Biochemist: The target is a bacterial NERD domain-containing protein, with this sequence: MDDAARQSTQAWSAGAVGETVVGAQLDGLADLGVIALHDRRIPGSRANIDHLAVTTAGVWVIDAKRYRGKRPEAYTEGGFLGFGGTTRLKVGGRKKDALIDGVARQVDVVQEAVGEAVPVRGVLCFVEGDWPLIAGDLTIRGIRVVWPKRLRKEFVTAGDGSLDPEDLARALAVAFPPA

The starting minibinder is: MKRKLIFESTIKKEPKKFNAIYMLAGKAEVDGEKKDAAMLVRFTKSPKEPSADGAKLFIAGSDKKLDVKEIKFLEKTKDKDGYPVYTYELEVED

Predicted starting complex, target first:
Amino acid sequence: MDDAARQSTQAWSAGAVGETVVGAQLDGLADLGVIALHDRRIPGSRANIDHLAVTTAGVWVIDAKRYRGKRPEAYTEGGFLGFGGTTRLKVGGRKKDALIDGVARQVDVVQEAVGEAVPVRGVLCFVEGDWPLIAGDLTIRGIRVVWPKRLRKEFVTAGDGSLDPEDLARALAVAFPPA
Amino acid sequence: MKRKLIFESTIKKEPKKFNAIYMLAGKAEVDGEKKDAAMLVRFTKSPKEPSADGAKLFIAGSDKKLDVKEIKFLEKTKDKDGYPVYTYELEVED
């Protein structure tokens, strides 16, 4: 038996399962012209980005979470008589808007890195969540909240197609090296 | 084939689209070392104008690509939180 191999697998965090599922899903989108980069380091930080996906339309920052059997839902906080207010995230009834904050910060980092001319979008992807049969995906403060198989639809081209995703992905891989 | 290099980067903000694209990141040099890299580019109306049309570069652990074929500018400078930097030269190919 190889103890070194067991030690390396024991370094996996609870989140590694979610990253693996989402990573595999993204790799399966190559036929749509999606190029995925996984587990990137943010220079000067201890923080990582789970996935970057690149298309002719821009860059997606995708964070994977695993809340088995829990339902992501939007709720409104604040506001007056049904006006205003801020849309936030609950997962299994618990307030989890910090997850949106996390993705938003990563989007800001990538946006600053690529420049304002490249669209950068954020996605929070829940693995093994509980989703309604229809229309369960959410948008919370500009961040998409989805499940793995929904990712394919997130990559419908919306931009002008002026980007070369292969070149951009190569550049991103240098700017955000493997963790 | 061809070469030169240098590069550099930083930039923190400035341009406001122009001919599109960007990226940058930083370093290069190569024989005298440094490395990391990235690039892509465009501009035309600052950071003192580049373009080299389809540009490119990359580097770090390599697996090439490069292209670029000119650029130039050279200099500006700062950082240590005074930002811009820039530099350039390039040419490249592969």

Structural biologist: All structures and binding effects here are computational predictions, not experimental measurements.

Biochemist: Where does the T10V/L40A mutant land relative to the starting binder?

Structural biologist: Above it in predicted binding, so it becomes the parent. Binder L40, on strand 3, rests against target D167, L168 and A171, whereas alanine only grazes target A113. The binder shifts: its I21 meets target G115, its A25 meets target R170 and A171, and its F58 leaves target D167 and R170. The smaller side chain may allow this reseating, but T10V, on strand 1, could contribute despite making no lasting contact.

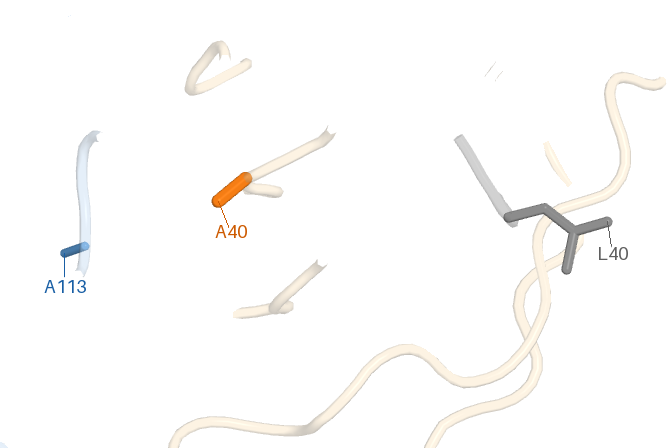
L40A near target A113, with the old binder laid onto the new pose, the old side chain gray, the new one orange and target residues blue. Here and below, any dashes link polar atoms that lie close in one sampled model; the text counts only contacts that most of the models share.

Biochemist: Is A60K/L74I a gain or a loss for binding?

Structural biologist: Seemingly neither; the prediction is a wash, and the parent stays. Binder loop position 60 only brushes target V174 as either alanine or lysine, and position 74, on strand 5, makes no stable contact either way.

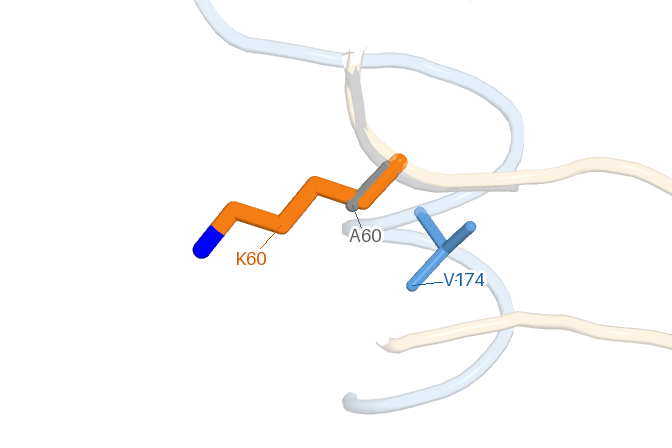
A60K beside target V174.

Biochemist: How would M23Y/F58Y change engagement with the target?

Structural biologist: It is predicted to weaken it greatly. In the parent, M23 on strand 2 nestles against target A113, V114 and A171, and F58 on strand 4 against target A175. The mutant cannot be placed reliably. Tyrosine's polar hydroxyl may suit these nonpolar surfaces poorly, though either mutation could be responsible.

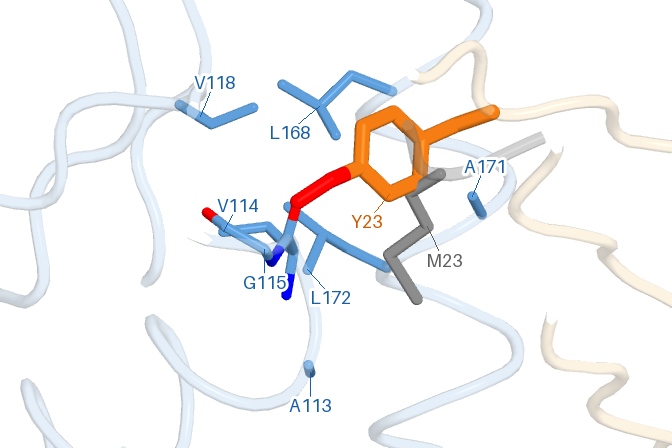
M23Y among target A113, V114, L168, A171 and L172.

Biochemist: Might K56H be expected to bind more poorly?

Structural biologist: No, it is expected to bind better, and it is kept. The parent's K56, on strand 4, has no lasting partner. Histidine hydrogen-bonds to the backbone of target E112 and A113 and lies against A113, which binder F58 now touches too. A compact polar ring probably fits this helix end better than a long, flexible lysine.

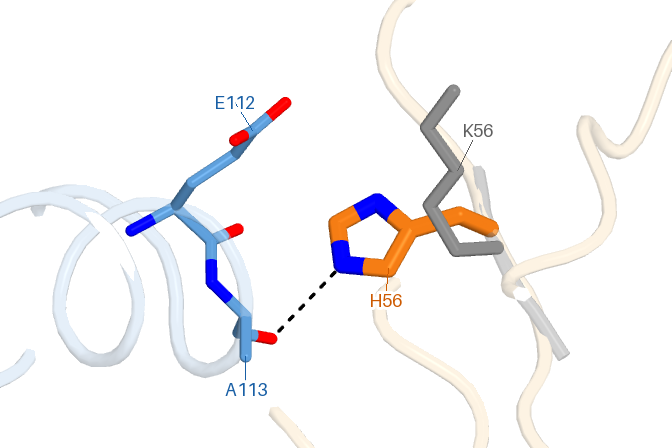
K56H beside target E112 and A113.

Biochemist: True or false: K16H/E33K would outperform the parent.

Structural biologist: True, by prediction, and both mutations carry forward. Binder loop position 16 goes from no stable contact to resting on target S162, and binder I21 gains a backbone-to-backbone hydrogen bond with target A117. Position 33, on strand 3, engages nothing before or after. Histidine looks the likelier contributor, but the two are not separated.

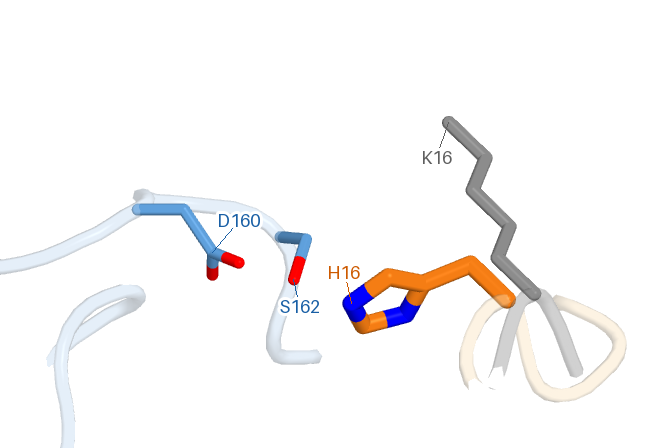
K16H near target D160 and S162.

Biochemist: What is the effect of K35V/D94E on binding?

Structural biologist: Negative, as modelled, so the parent stays. Neither binder position 35, on strand 3, nor 94, at the chain's end, holds the target before or after. The contacts do not explain the loss.

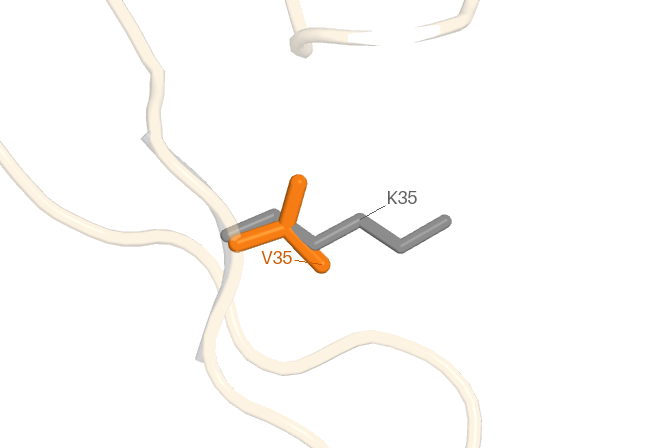
K35V, with no target residue close enough to draw.

Biochemist: Where does K13Y/H56Y/D63Y land relative to the parent?

Structural biologist: Far below it in the predictions, with no dependable placement. In the parent, loop residue K13 hydrogen-bonds to the backbone of target S162, and H56 to that of target E112 and A113. Binder D63, in another loop, forms a salt bridge with target R41 and contacts target P43 and G44. Bulky tyrosines may disrupt these polar contacts, but no single one can be blamed.

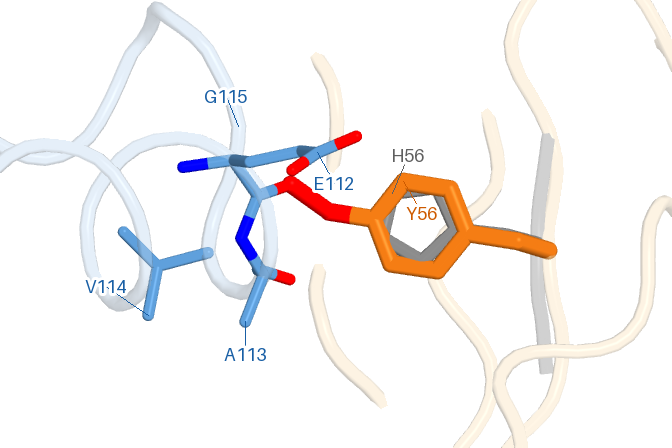
H56Y beside target E112, A113, V114 and G115.

Biochemist: Is K35V alone a gain or a loss?

Structural biologist: A predicted loss, so it is not kept here. Neither side chain engages the target, yet the backbone bond between binder I21 and target A117 disappears. That suggests an indirect effect, and shows that K35V can hurt without D94E.

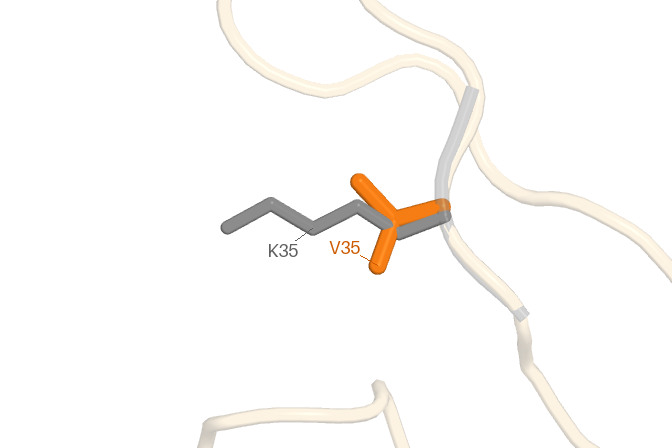
K35V, with no target residue within drawing range.

Biochemist: How would E14P/K35V/L57V change engagement?

Structural biologist: It strengthens modelled engagement, and all three enter the parent. None of these positions contacts the target consistently, before or after. Elsewhere, binder F58 gains target P43, while binder K13 loses its bond to target S162. Proline may stiffen the loop at 14, or valine at 57 may adjust strand 4. Since K35V alone is unfavorable, one or both companions presumably offset or alter its effect.

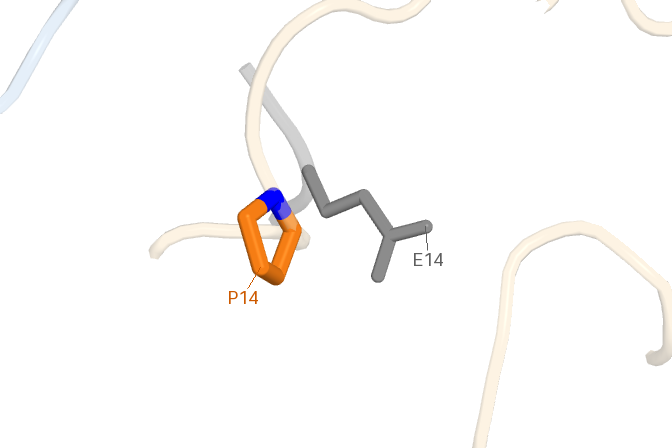
E14P, with no target residue near enough to show.

Biochemist: Might V10T/H56K be expected to bind more poorly?

Structural biologist: Yes, far poorer binding is expected. Both mutations restore starting residues. Binder position 10 loses a faint touch on target D167, and lysine at 56 merely grazes target E112, giving up histidine's hydrogen bonds and packing. Binder A20 also loses its contact with target E116, and binder I21 its bonds to target E116 and A117. Given the earlier gain from K56H alone, losing histidine probably matters.

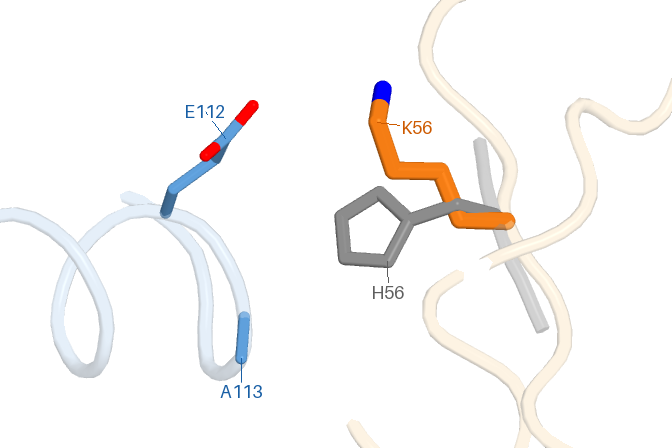
H56K beside target E112 and A113.

Biochemist: True or false: M23H would outperform the parent.

Structural biologist: False; it is predicted to underperform badly, with no trustworthy bound arrangement. Binder M23 sits against target A113, V114 and A171, and its backbone hydrogen-bonds to that of V114. A rigid, polar histidine likely cannot replace a flexible, nonpolar chain between these target helices.

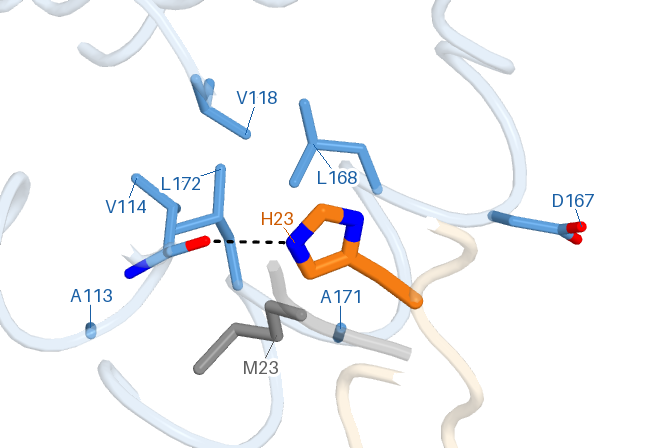
M23H among target A113, V114, V118, L168 and A171.

Biochemist: What does A38M do to binding?

Structural biologist: Negative, and strongly so in the prediction. Binder A38, on strand 3, lies against target A171 and V174, while the mutant finds no reliable position. The strand probably runs too close to that helix to admit methionine.

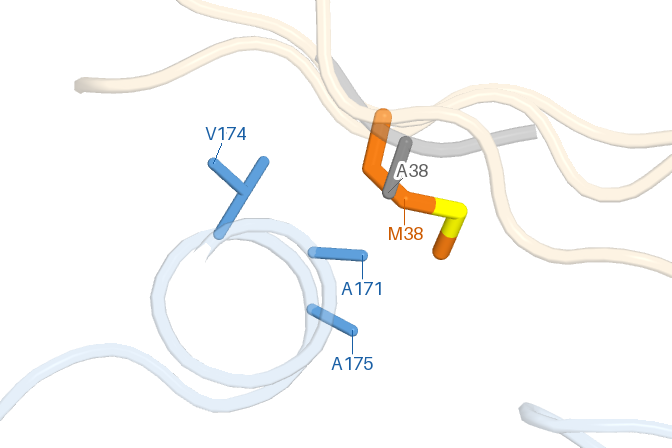
A38M facing target A171, V174 and A175.

Biochemist: Where does H16A/M23F land relative to the parent?

Structural biologist: Far below it in computed binding. The parent's H16 now leans on target L163, a contact alanine loses. Phenylalanine at 23 keeps target V114 and A171 and reaches V118 and L168, but gives up A113 and the backbone bond to V114. The binder moves, and its A20 and I21 lose contacts along target G115 and E116. The ring may displace that stretch, although H16A could share the blame.

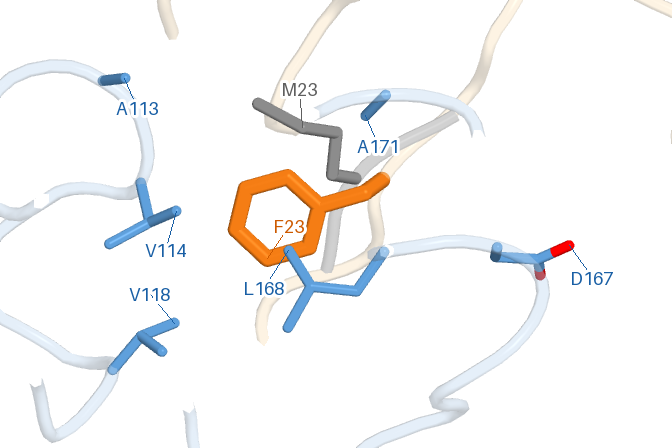
M23F near target V114, V118, L168 and A171, with the old binder laid onto the new pose.

Biochemist: Is D63N a gain or a loss?

Structural biologist: Seemingly neither; predicted binding is similar, and the parent keeps aspartate. Asparagine loses the salt bridge to target R41 but still touches target P43 and bonds to the backbone of target G44, adding a backbone-to-backbone bond there. The charge appears dispensable when shape and hydrogen bonding are preserved.

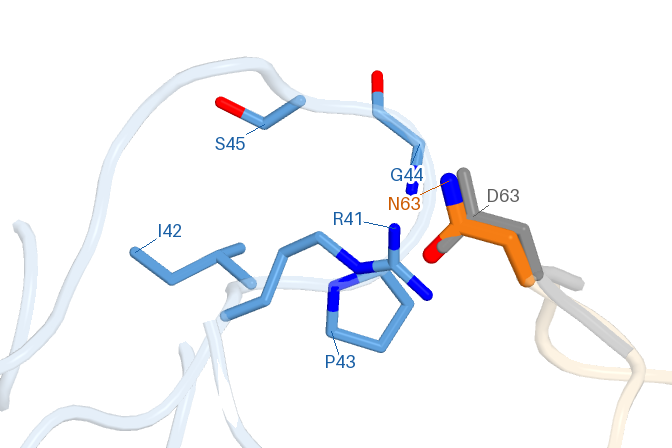
D63N beside target R41, P43 and G44.

Biochemist: How would K13E/A25E/H56L change engagement?

Structural biologist: It sharply weakens predicted engagement, leaving no credible placement. Binder K13 only skims target S162, but binder A25, on strand 2, fits against target D167, R170 and A171. Glutamate there may crowd the helix and repel D167, while leucine at 56 cannot make histidine's side-chain hydrogen bonds. Their separate costs are unknown.

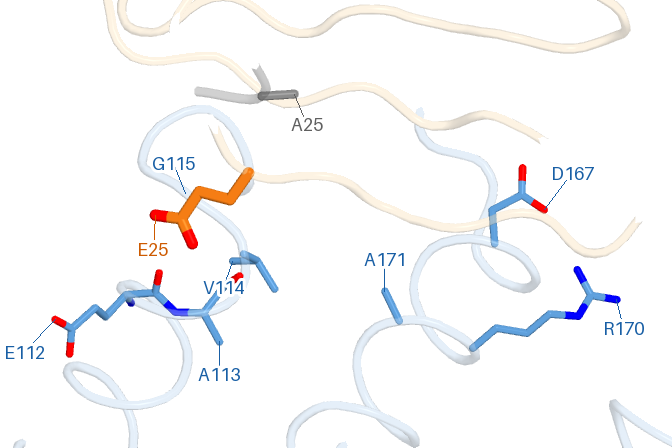
A25E with target D167, R170, A171 and the stretch from E112 to G115.

Biochemist: Might A38G/D63R be expected to bind more poorly?

Structural biologist: Yes, much poorer binding is expected, and how it would dock is uncertain. Glycine removes the methyl group that meets target A171 and V174, and may loosen the strand. Arginine puts a long, positive side chain where binder D63 pairs with target R41, inviting repulsion. Either could account for the drop.

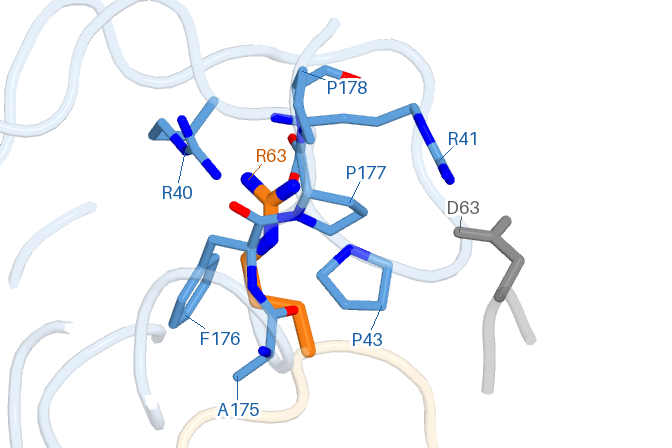
D63R near target R40, R41 and P43, with the mutant laid onto the parent's pose.

Biochemist: True or false: D36Q/A38V would outperform the parent.

Structural biologist: False; it is computed to fall far short, with no well-defined binding position. On strand 3, the parent's D36 just brushes target V174, while its A38 sits against target A171 and V174. Branched valine may be too bulky there, in line with A38M, though D36Q is not ruled out.

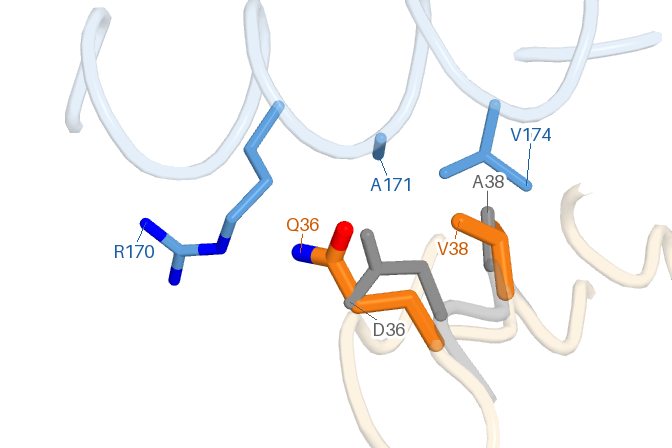
D36Q/A38V near target R170, A171 and V174.

Biochemist: Which design is best overall?

Structural biologist: The current parent, T10V/E14P/K16H/E33K/K35V/L40A/K56H/L57V. It is predicted to bind far better than the start, with a confidently modelled interface. Its sequence is: MKRKLIFESVIKKPPHKFNAIYMLAGKAEVDGKKVDAAMAVRFTKSPKEPSADGAHVFIAGSDKKLDVKEIKFLEKTKDKDGYPVYTYELEVED

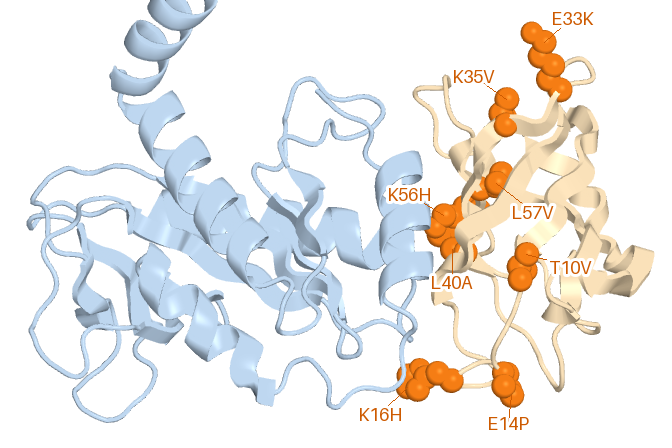
The final complex, with the target pale blue, the binder pale orange and side chains that differ from the start as orange spheres.

Biochemist: What does this target want from a binder?

Structural biologist: The predictions favor a close, nonpolar fit to its helices: flexible methionine at binder 23 against target A113, V114 and A171, and small alanines at binder 25 and 38 along target D167 to V174. Binder F58 adds packing on target P43, A113 and A175. Alanine at binder 40 and histidine at 16 belong to favorable pairs, though neither is isolated.

Hydrogen bonds to the target's backbone surround that core. The predictions favor histidine at binder 56 for target E112 and A113, the backbone of binder I21 paired with target E116 and A117, and aspartate or asparagine at binder 63 for target G44. They disfavor rings at binder 23, departures from alanine at 38 and replacing H56. Glutamate at 25 and large residues at 63 also look risky, though that evidence comes only from combined mutations.